Target, a hemoglobin from Actinomycetota: MSDPTIYEFIGGGDTLRGLAEAHYRRCTTDPVLRQVFGTEPRPEHAVHLADWLGEVFGGPATYTEKHGGHEALLLHHAGKHITEDQRAAFVRAFAEAADEVGVPGDEHLRARLTSYLEWGTAIAKDVSQATPADISSTDPVPKWGWDEKDSPA

Starting design, a 65-residue minibinder: LDLEKLPEKTRKKLLNRANRLKKLFDYVEYDVEEDKDGDTLYYVNGYQLQGKYQHPLRYRVREKR

Predicted structure:
């Protein structure tokens, strides 16, 4: 029997939807984050985040199949000029949402989730300073597992 | 791709983008192609080694013919 993916371990799509919903509520109410997300409810926003994270953590390829794939995610960020304060607030809100919905306190799991969020939001911030013409992505959604070093150099 | 042979503006843009990508990815690589209008398209690709060889982000610099 192989070890579970992070997706399987955390509880699959149902857990990720609850987490994304709790996170999105913080994104629309926090004074720093609402500069990017606004205060208008957008139910599809949480679903898209949940599907993205699911695919990243080893679940089904839902974001690729239904939401335009990796390119769409990157292009959504182009031109938004995300600040470091906004990026950091997003990561903090995610951790708070995970606590709210009862994501397991397993230290390794939480470290991997935080590690992905820090990396993924740093990319989003960098992309947000560029125009769509500067972005060219042909690659699949990145994958994130339990191991930090599992490929050759 | 020989960066020293590129026009200075193009080289500076590619290096600036590469320096940012090196902070985010395990490996950075350059690429070049020509489009059908004769423009040269230079790329800086970031590679993440987590799990597989992936370059989830390519930045492009277009140099018109």

The site combines a helical face of the target, including Trp119, Ile123, Asp126 and Val127, with the mostly looped, acid-rich stretch that follows. The binder meets it with its first helix and its second and third strands. Residues numbered up to 65 are the binder's, and all higher numbers are the target's. Every structure and outcome here is a model's prediction, not an experimental measurement.

Each mutant is compared with the baseline, the best design so far, which changes only where stated.

## Mutant 1

What does changing leucine 57 to lysine do?

Prediction: It is computed to be strongly unfavorable. Leu57, on the third strand, rests against Val127, while the mutant cannot be placed reliably on the target. Burying a charge at this nonpolar contact is probably costly.

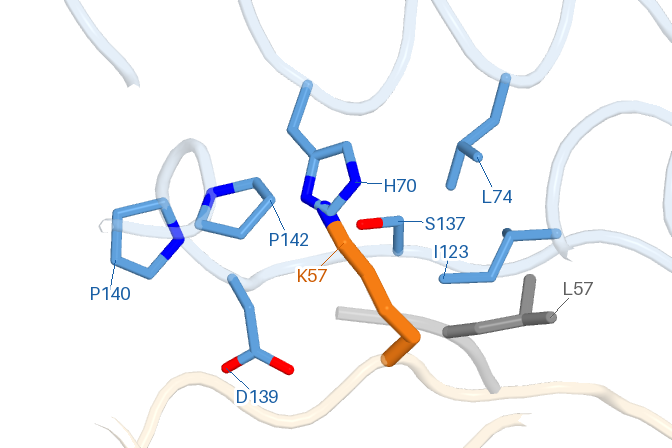
Leucine 57 to lysine, overlaid on the earlier pose near Leu74 and Ile123, with the old side chain gray, the new one orange and target residues blue. The close-ups each come from a single predicted structure, whose polar contacts are dashed; the description keeps to bonds found in a majority of the models.

## Mutant 2

What about tyrosine 27 to arginine, leucine 49 to lysine, glutamine 50 to leucine and proline 56 to serine together?

Prediction: The set is predicted to be beneficial and becomes the baseline. On the second strand, Leu50 keeps glutamine's contact with Trp144, trading Glu148 and a hydrogen bond to Asp147 for packing against Asp150 and Ser151. Ser56 hydrogen-bonds to Asp139, where proline bonded to Ser137 through its backbone. Positions 27 and 49 make little or no contact. Leucine plausibly suits the tryptophan ring, but no single replacement can be credited.

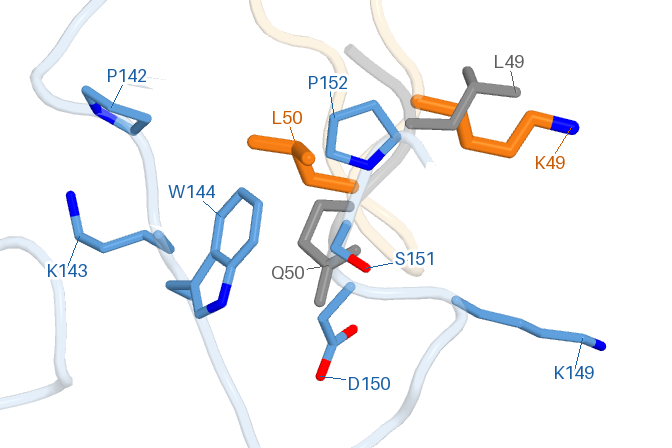
Glutamine 50 to leucine and leucine 49 to lysine, near Trp144, Asp150 and Ser151.

## Mutant 3

How does the binder fare with arginine 17 to lysine, phenylalanine 25 to lysine, glutamine 48 to serine and glycine 51 to leucine?

Prediction: It is expected to be a much weaker binder. No dependable pose remains. In the baseline, Arg17 pairs with Asp134, Phe25 lies against Ile123, Gln48 meets Trp119 and Pro152, and Gly51 bonds backbone to backbone with Lys149. Charge beside Ile123 or a stiffer loop at 51 could be responsible.

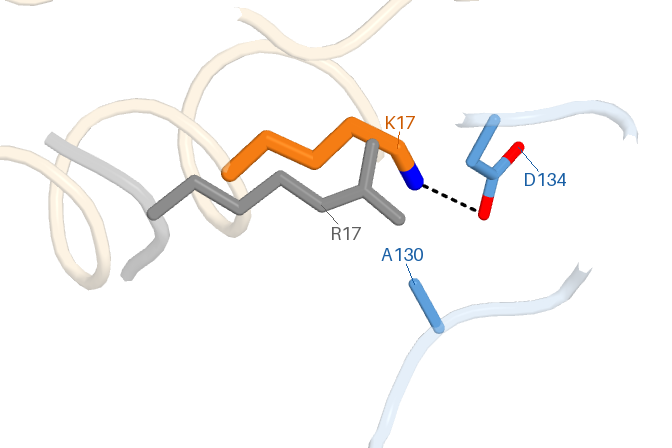
Arginine 17 to lysine, near Ala130 and Asp134.

## Mutant 4

What follows from lysine 52 to glycine with glutamine 54 to glutamate?

Prediction: The pair is computed to be favorable and is carried forward. Position 52 stays clear of the target and 54 only grazes Asp139, so their own contacts do not explain the gain. Tyr53 and Arg58 gain hydrogen bonds to the backbones of Lys143 and Ser136, while His55 leaves His70. The loop may settle differently.

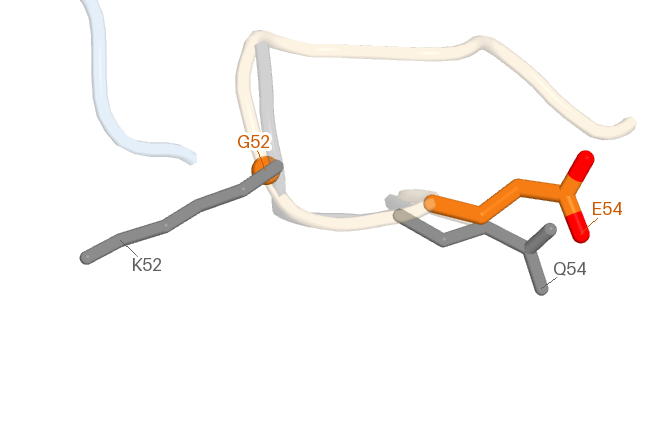
Lysine 52 to glycine and glutamine 54 to glutamate, with no target residue close enough to draw.

## Mutant 5

Does glutamate 4 to aspartate matter?

Prediction: It is predicted to be neutral. Neither acid has a lasting contact with the target, and the charge is unchanged.

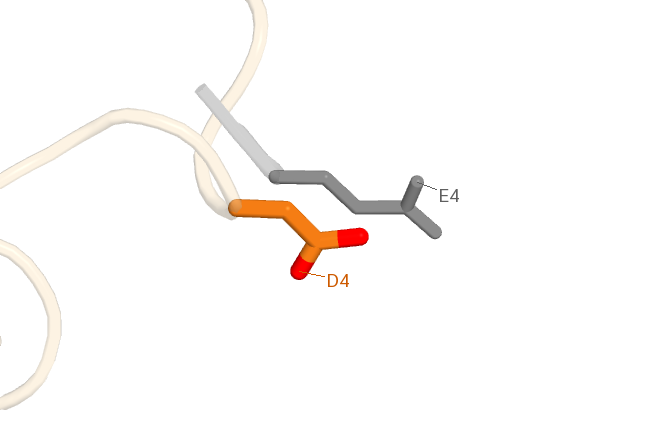
Glutamate 4 to aspartate, with no target residue in range.

## Mutant 6

What happens with leucine 50 to histidine?

Prediction: The mutant is less likely to bind, by the model. Leu50 touches Trp119 and Ser151, whereas histidine touches Trp119 and Trp144. The hydrogen bonds from Gly51 to Lys149 and Tyr53 to Lys143 disappear, suggesting that the rigid, polar ring unsettles the adjoining loop.

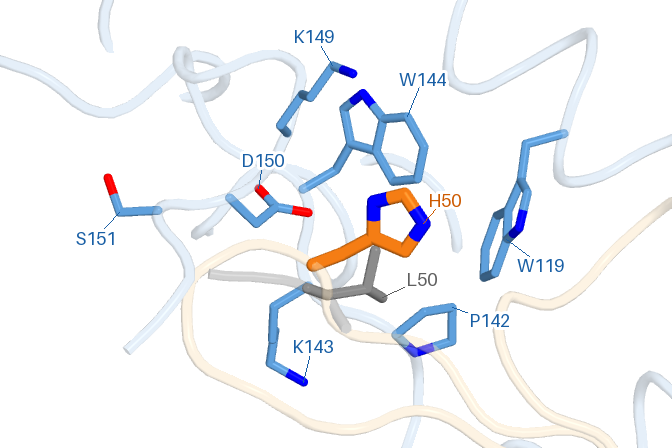
Leucine 50 to histidine, near Trp119, Trp144 and Ser151.

## Mutant 7

What is the effect of glutamine 48 to glutamate?

Prediction: It is predicted to be severely damaging. Glutamate keeps the contact with Pro152 and adds a hydrogen bond to Trp119, but Tyr53 and Arg58 lose their bonds to the target's backbone. A negative charge may be poorly accommodated so close to the target's acidic tail.

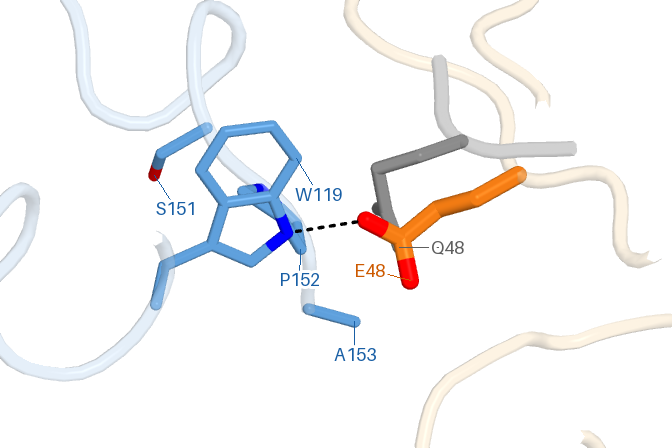
Glutamine 48 to glutamate, near Trp119 and Pro152.

## Mutant 8

And serine 56 to asparagine?

Prediction: This is computed to be highly unfavorable. Asparagine retains serine's hydrogen bonds to Asp139 and packs against it, but loses a backbone bond to Ser137. The larger side chain may crowd the strand, though these small differences hardly account for so large a drop.

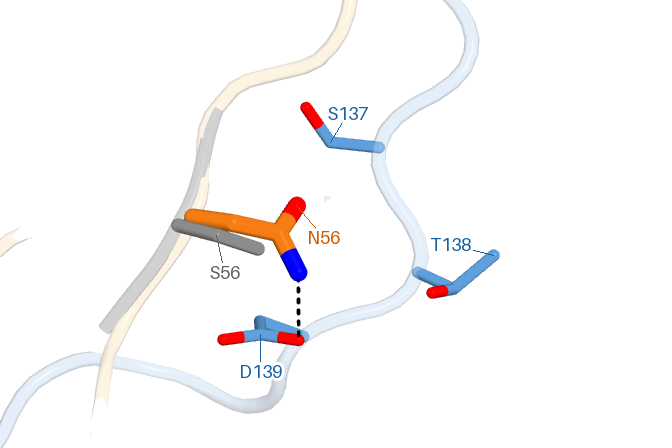
Serine 56 to asparagine, beside Ser137, Thr138 and Asp139.

## Mutant 9

What comes of arginine 17 to phenylalanine?

Prediction: It is predicted to be advantageous and joins the baseline. This helix position gives up its salt bridge to Asp134 but still packs there. Arg20 gains a hydrogen bond to the Asp126 backbone, while Arg58 loses one to Ser136. Exposed salt bridges often contribute little, and a ring may offer a firmer packing surface.

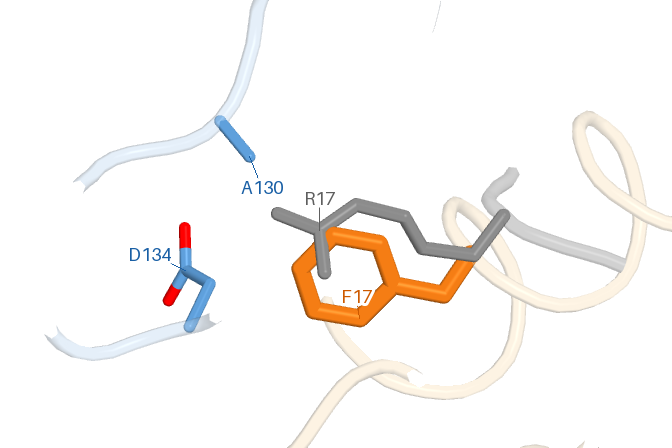
Arginine 17 to phenylalanine, near Ala130 and Asp134.

## Mutant 10

How does glutamine 48 to alanine turn out?

Prediction: The mutant is expected to be a stronger binder and becomes the baseline. Alanine gives up glutamine's current contacts with Trp119 and Pro152. Phe25 now reaches Trp119, and His55 packs and hydrogen-bonds with Lys143, although Tyr53 and Ser56 each lose a bond. A small, uncharged side chain seems to leave room for its neighbors.

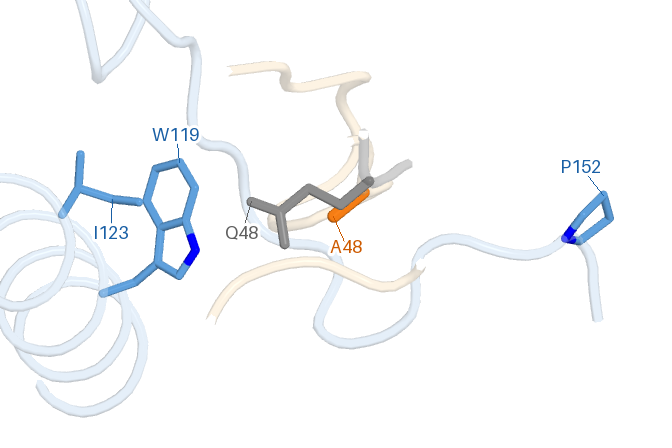
Glutamine 48 to alanine, near Trp119, Ile123 and Pro152.

## Mutant 11

What does phenylalanine 17 to tyrosine change?

Prediction: It is predicted to be tolerated, with no clear gain. Tyrosine keeps the packing on Asp134, adds a hydrogen bond to it and touches Ala130. The shared ring apparently matters more than the hydroxyl.

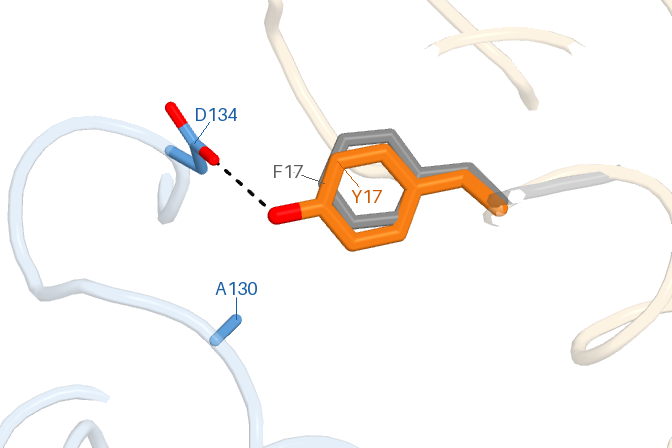
Phenylalanine 17 to tyrosine, near Ala130 and Asp134.

## Mutant 12

What about leucine 24 to tryptophan?

Prediction: It is predicted to be strongly deleterious. Leu24, on the first helix, fits against Ala122, Ile123 and Asp126. Tryptophan loses Asp126, and Tyr59 loses its packing and hydrogen bond with Val127. The bulky ring probably pushes the surfaces apart.

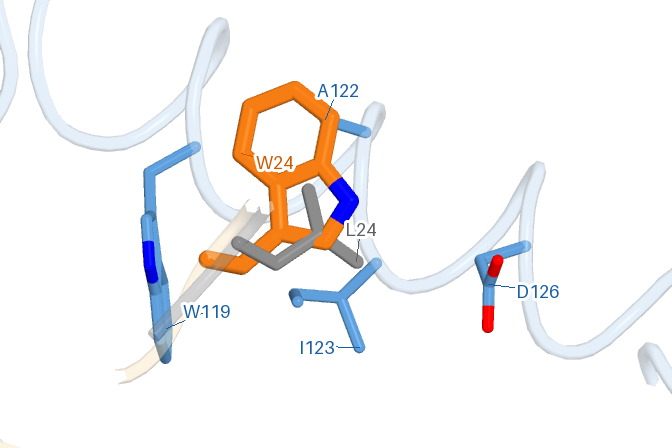
Leucine 24 to tryptophan, near Ala122, Ile123 and Asp126.

## Mutant 13

What results from lysine 49 to arginine, leucine 50 to isoleucine, histidine 55 to arginine and arginine 60 to tyrosine?

Prediction: The mutant is far less likely to bind, by the model. Its position on the target becomes uncertain. Lys49 is peripheral, but in the baseline Leu50 and His55 both pack on Trp119, and Arg60 bonds to the backbones of Ala133 and Asp134. Either end of the interface could be disrupted, and the causes cannot be separated.

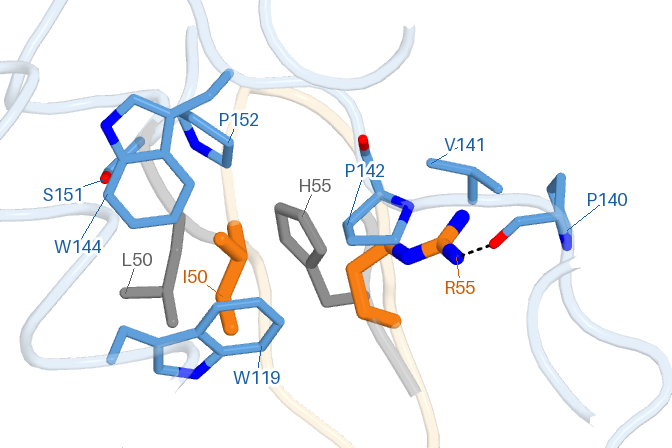
Leucine 50 to isoleucine and histidine 55 to arginine, near Trp119, Pro142 and Trp144.

## Mutant 14

Does tyrosine 43 to glutamate make a difference?

Prediction: It is computed to be unfavorable. Tyr43, on the second strand, only brushes Ser136. Glutamate makes no lasting contact, and Arg60 loses its hydrogen bond to Ala133. The acid may draw Arg60 away, or the ring may have supported the sheet.

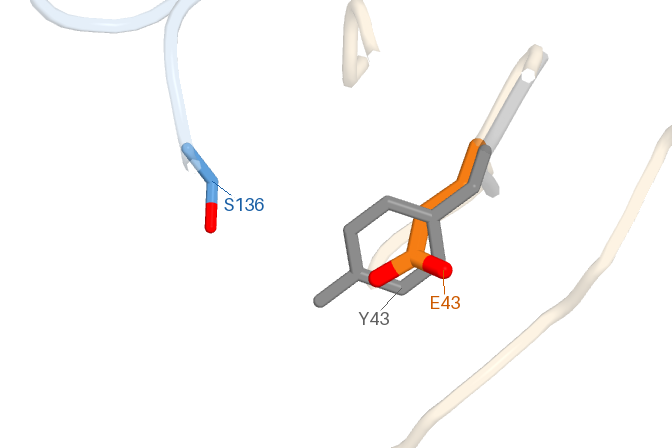
Tyrosine 43 to glutamate, near Ser136.

## Mutant 15

How do leucine 24 to methionine and leucine 57 to alanine fare together?

Prediction: The mutant is expected to be a weaker binder. Met24 preserves leucine's packing and adds a backbone bond to Trp119. Ala57 loses Leu57's contacts with Leu74, Ile123 and Val127. Vacating that hydrophobic patch is the likelier cause, though neither replacement is tested alone.

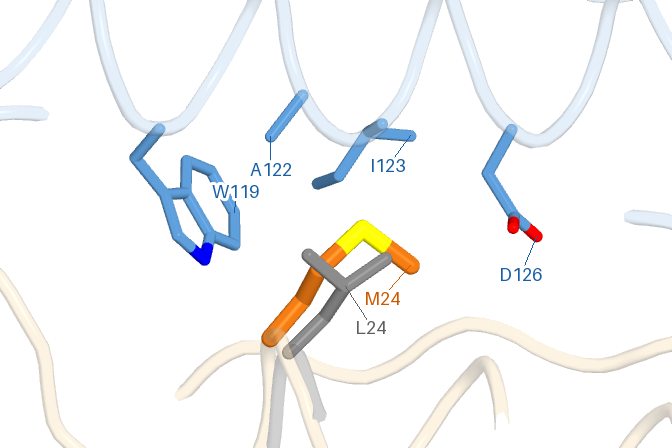
Leucine 24 to methionine, near Trp119, Ala122, Ile123 and Asp126.

## Mutant 16

What does tyrosine 47 to phenylalanine do?

Prediction: It is predicted to be neutral. Neither ring steadily touches the target from this second-strand position, so the hydroxyl appears dispensable.

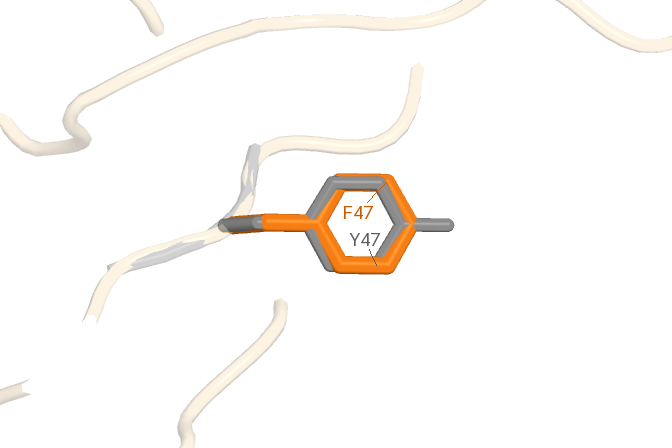
Tyrosine 47 to phenylalanine, with no target residue in range.

## Mutant 17

What happens with leucine 24 to arginine?

Prediction: It is predicted to be very damaging. Arg24 still packs on Ala122 and Ile123 and forms a salt bridge with Asp126, but Arg20 loses its own salt bridge, packing and hydrogen bond there. The newcomer seems to displace Arg20 while bringing charge onto a nonpolar patch.

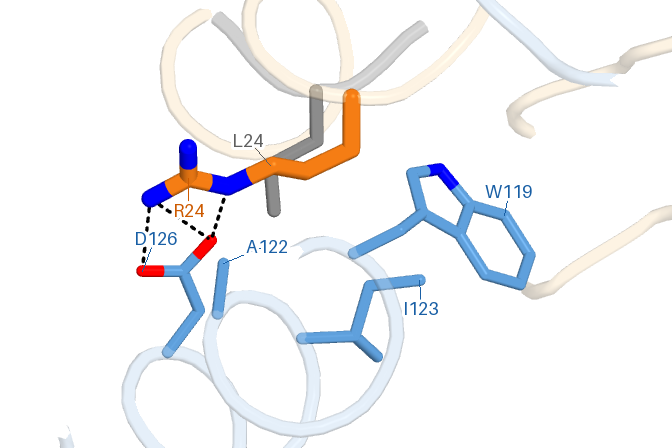
Leucine 24 to arginine, near Ala122, Ile123 and Asp126.

## What this target wants

The best design is mutant 10, which also carries the replacements of mutants 2, 4 and 9. It has a confidently modelled interface and is expected to be a much stronger binder than the start.

Final sequence: LDLEKLPEKTRKKLLNFANRLKKLFDRVEYDVEEDKDGDTLYYVNGYAKLGGYEHSLRYRVREKR

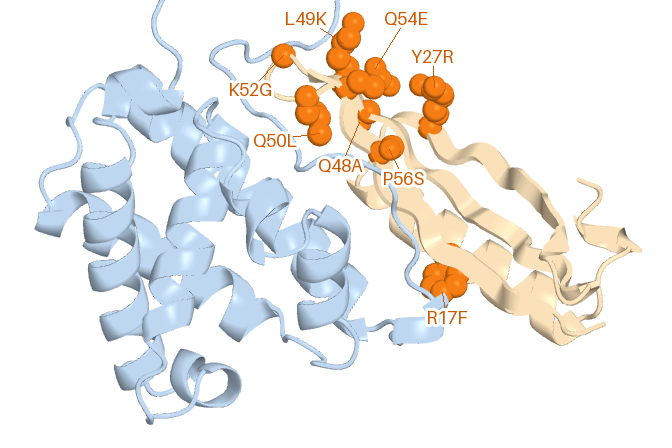
The final complex, with the target pale blue, the binder pale orange and side chains that differ from the start as orange spheres.

The predictions favor medium-sized hydrophobic side chains at the core: Leu24 against Ala122 and Ile123, Leu57 against Leu74, Ile123 and Val127, and Leu50 against Trp119 and Trp144. Phe25 and His55 add packing on Trp119, though neither is varied alone. Around the core, Arg20 pairs with Asp126, and Arg58, Tyr59 and Arg60 hydrogen-bond to the target's backbone.

The model also prefers an aromatic ring at 17, alanine at 48 and serine over asparagine at 56. It disfavors positive charge at 24 or 57, tryptophan at 24, histidine at 50 and glutamate at 43 or 48. A new hydrogen bond or salt bridge is not predicted to pay off when it costs the neighbors their contacts.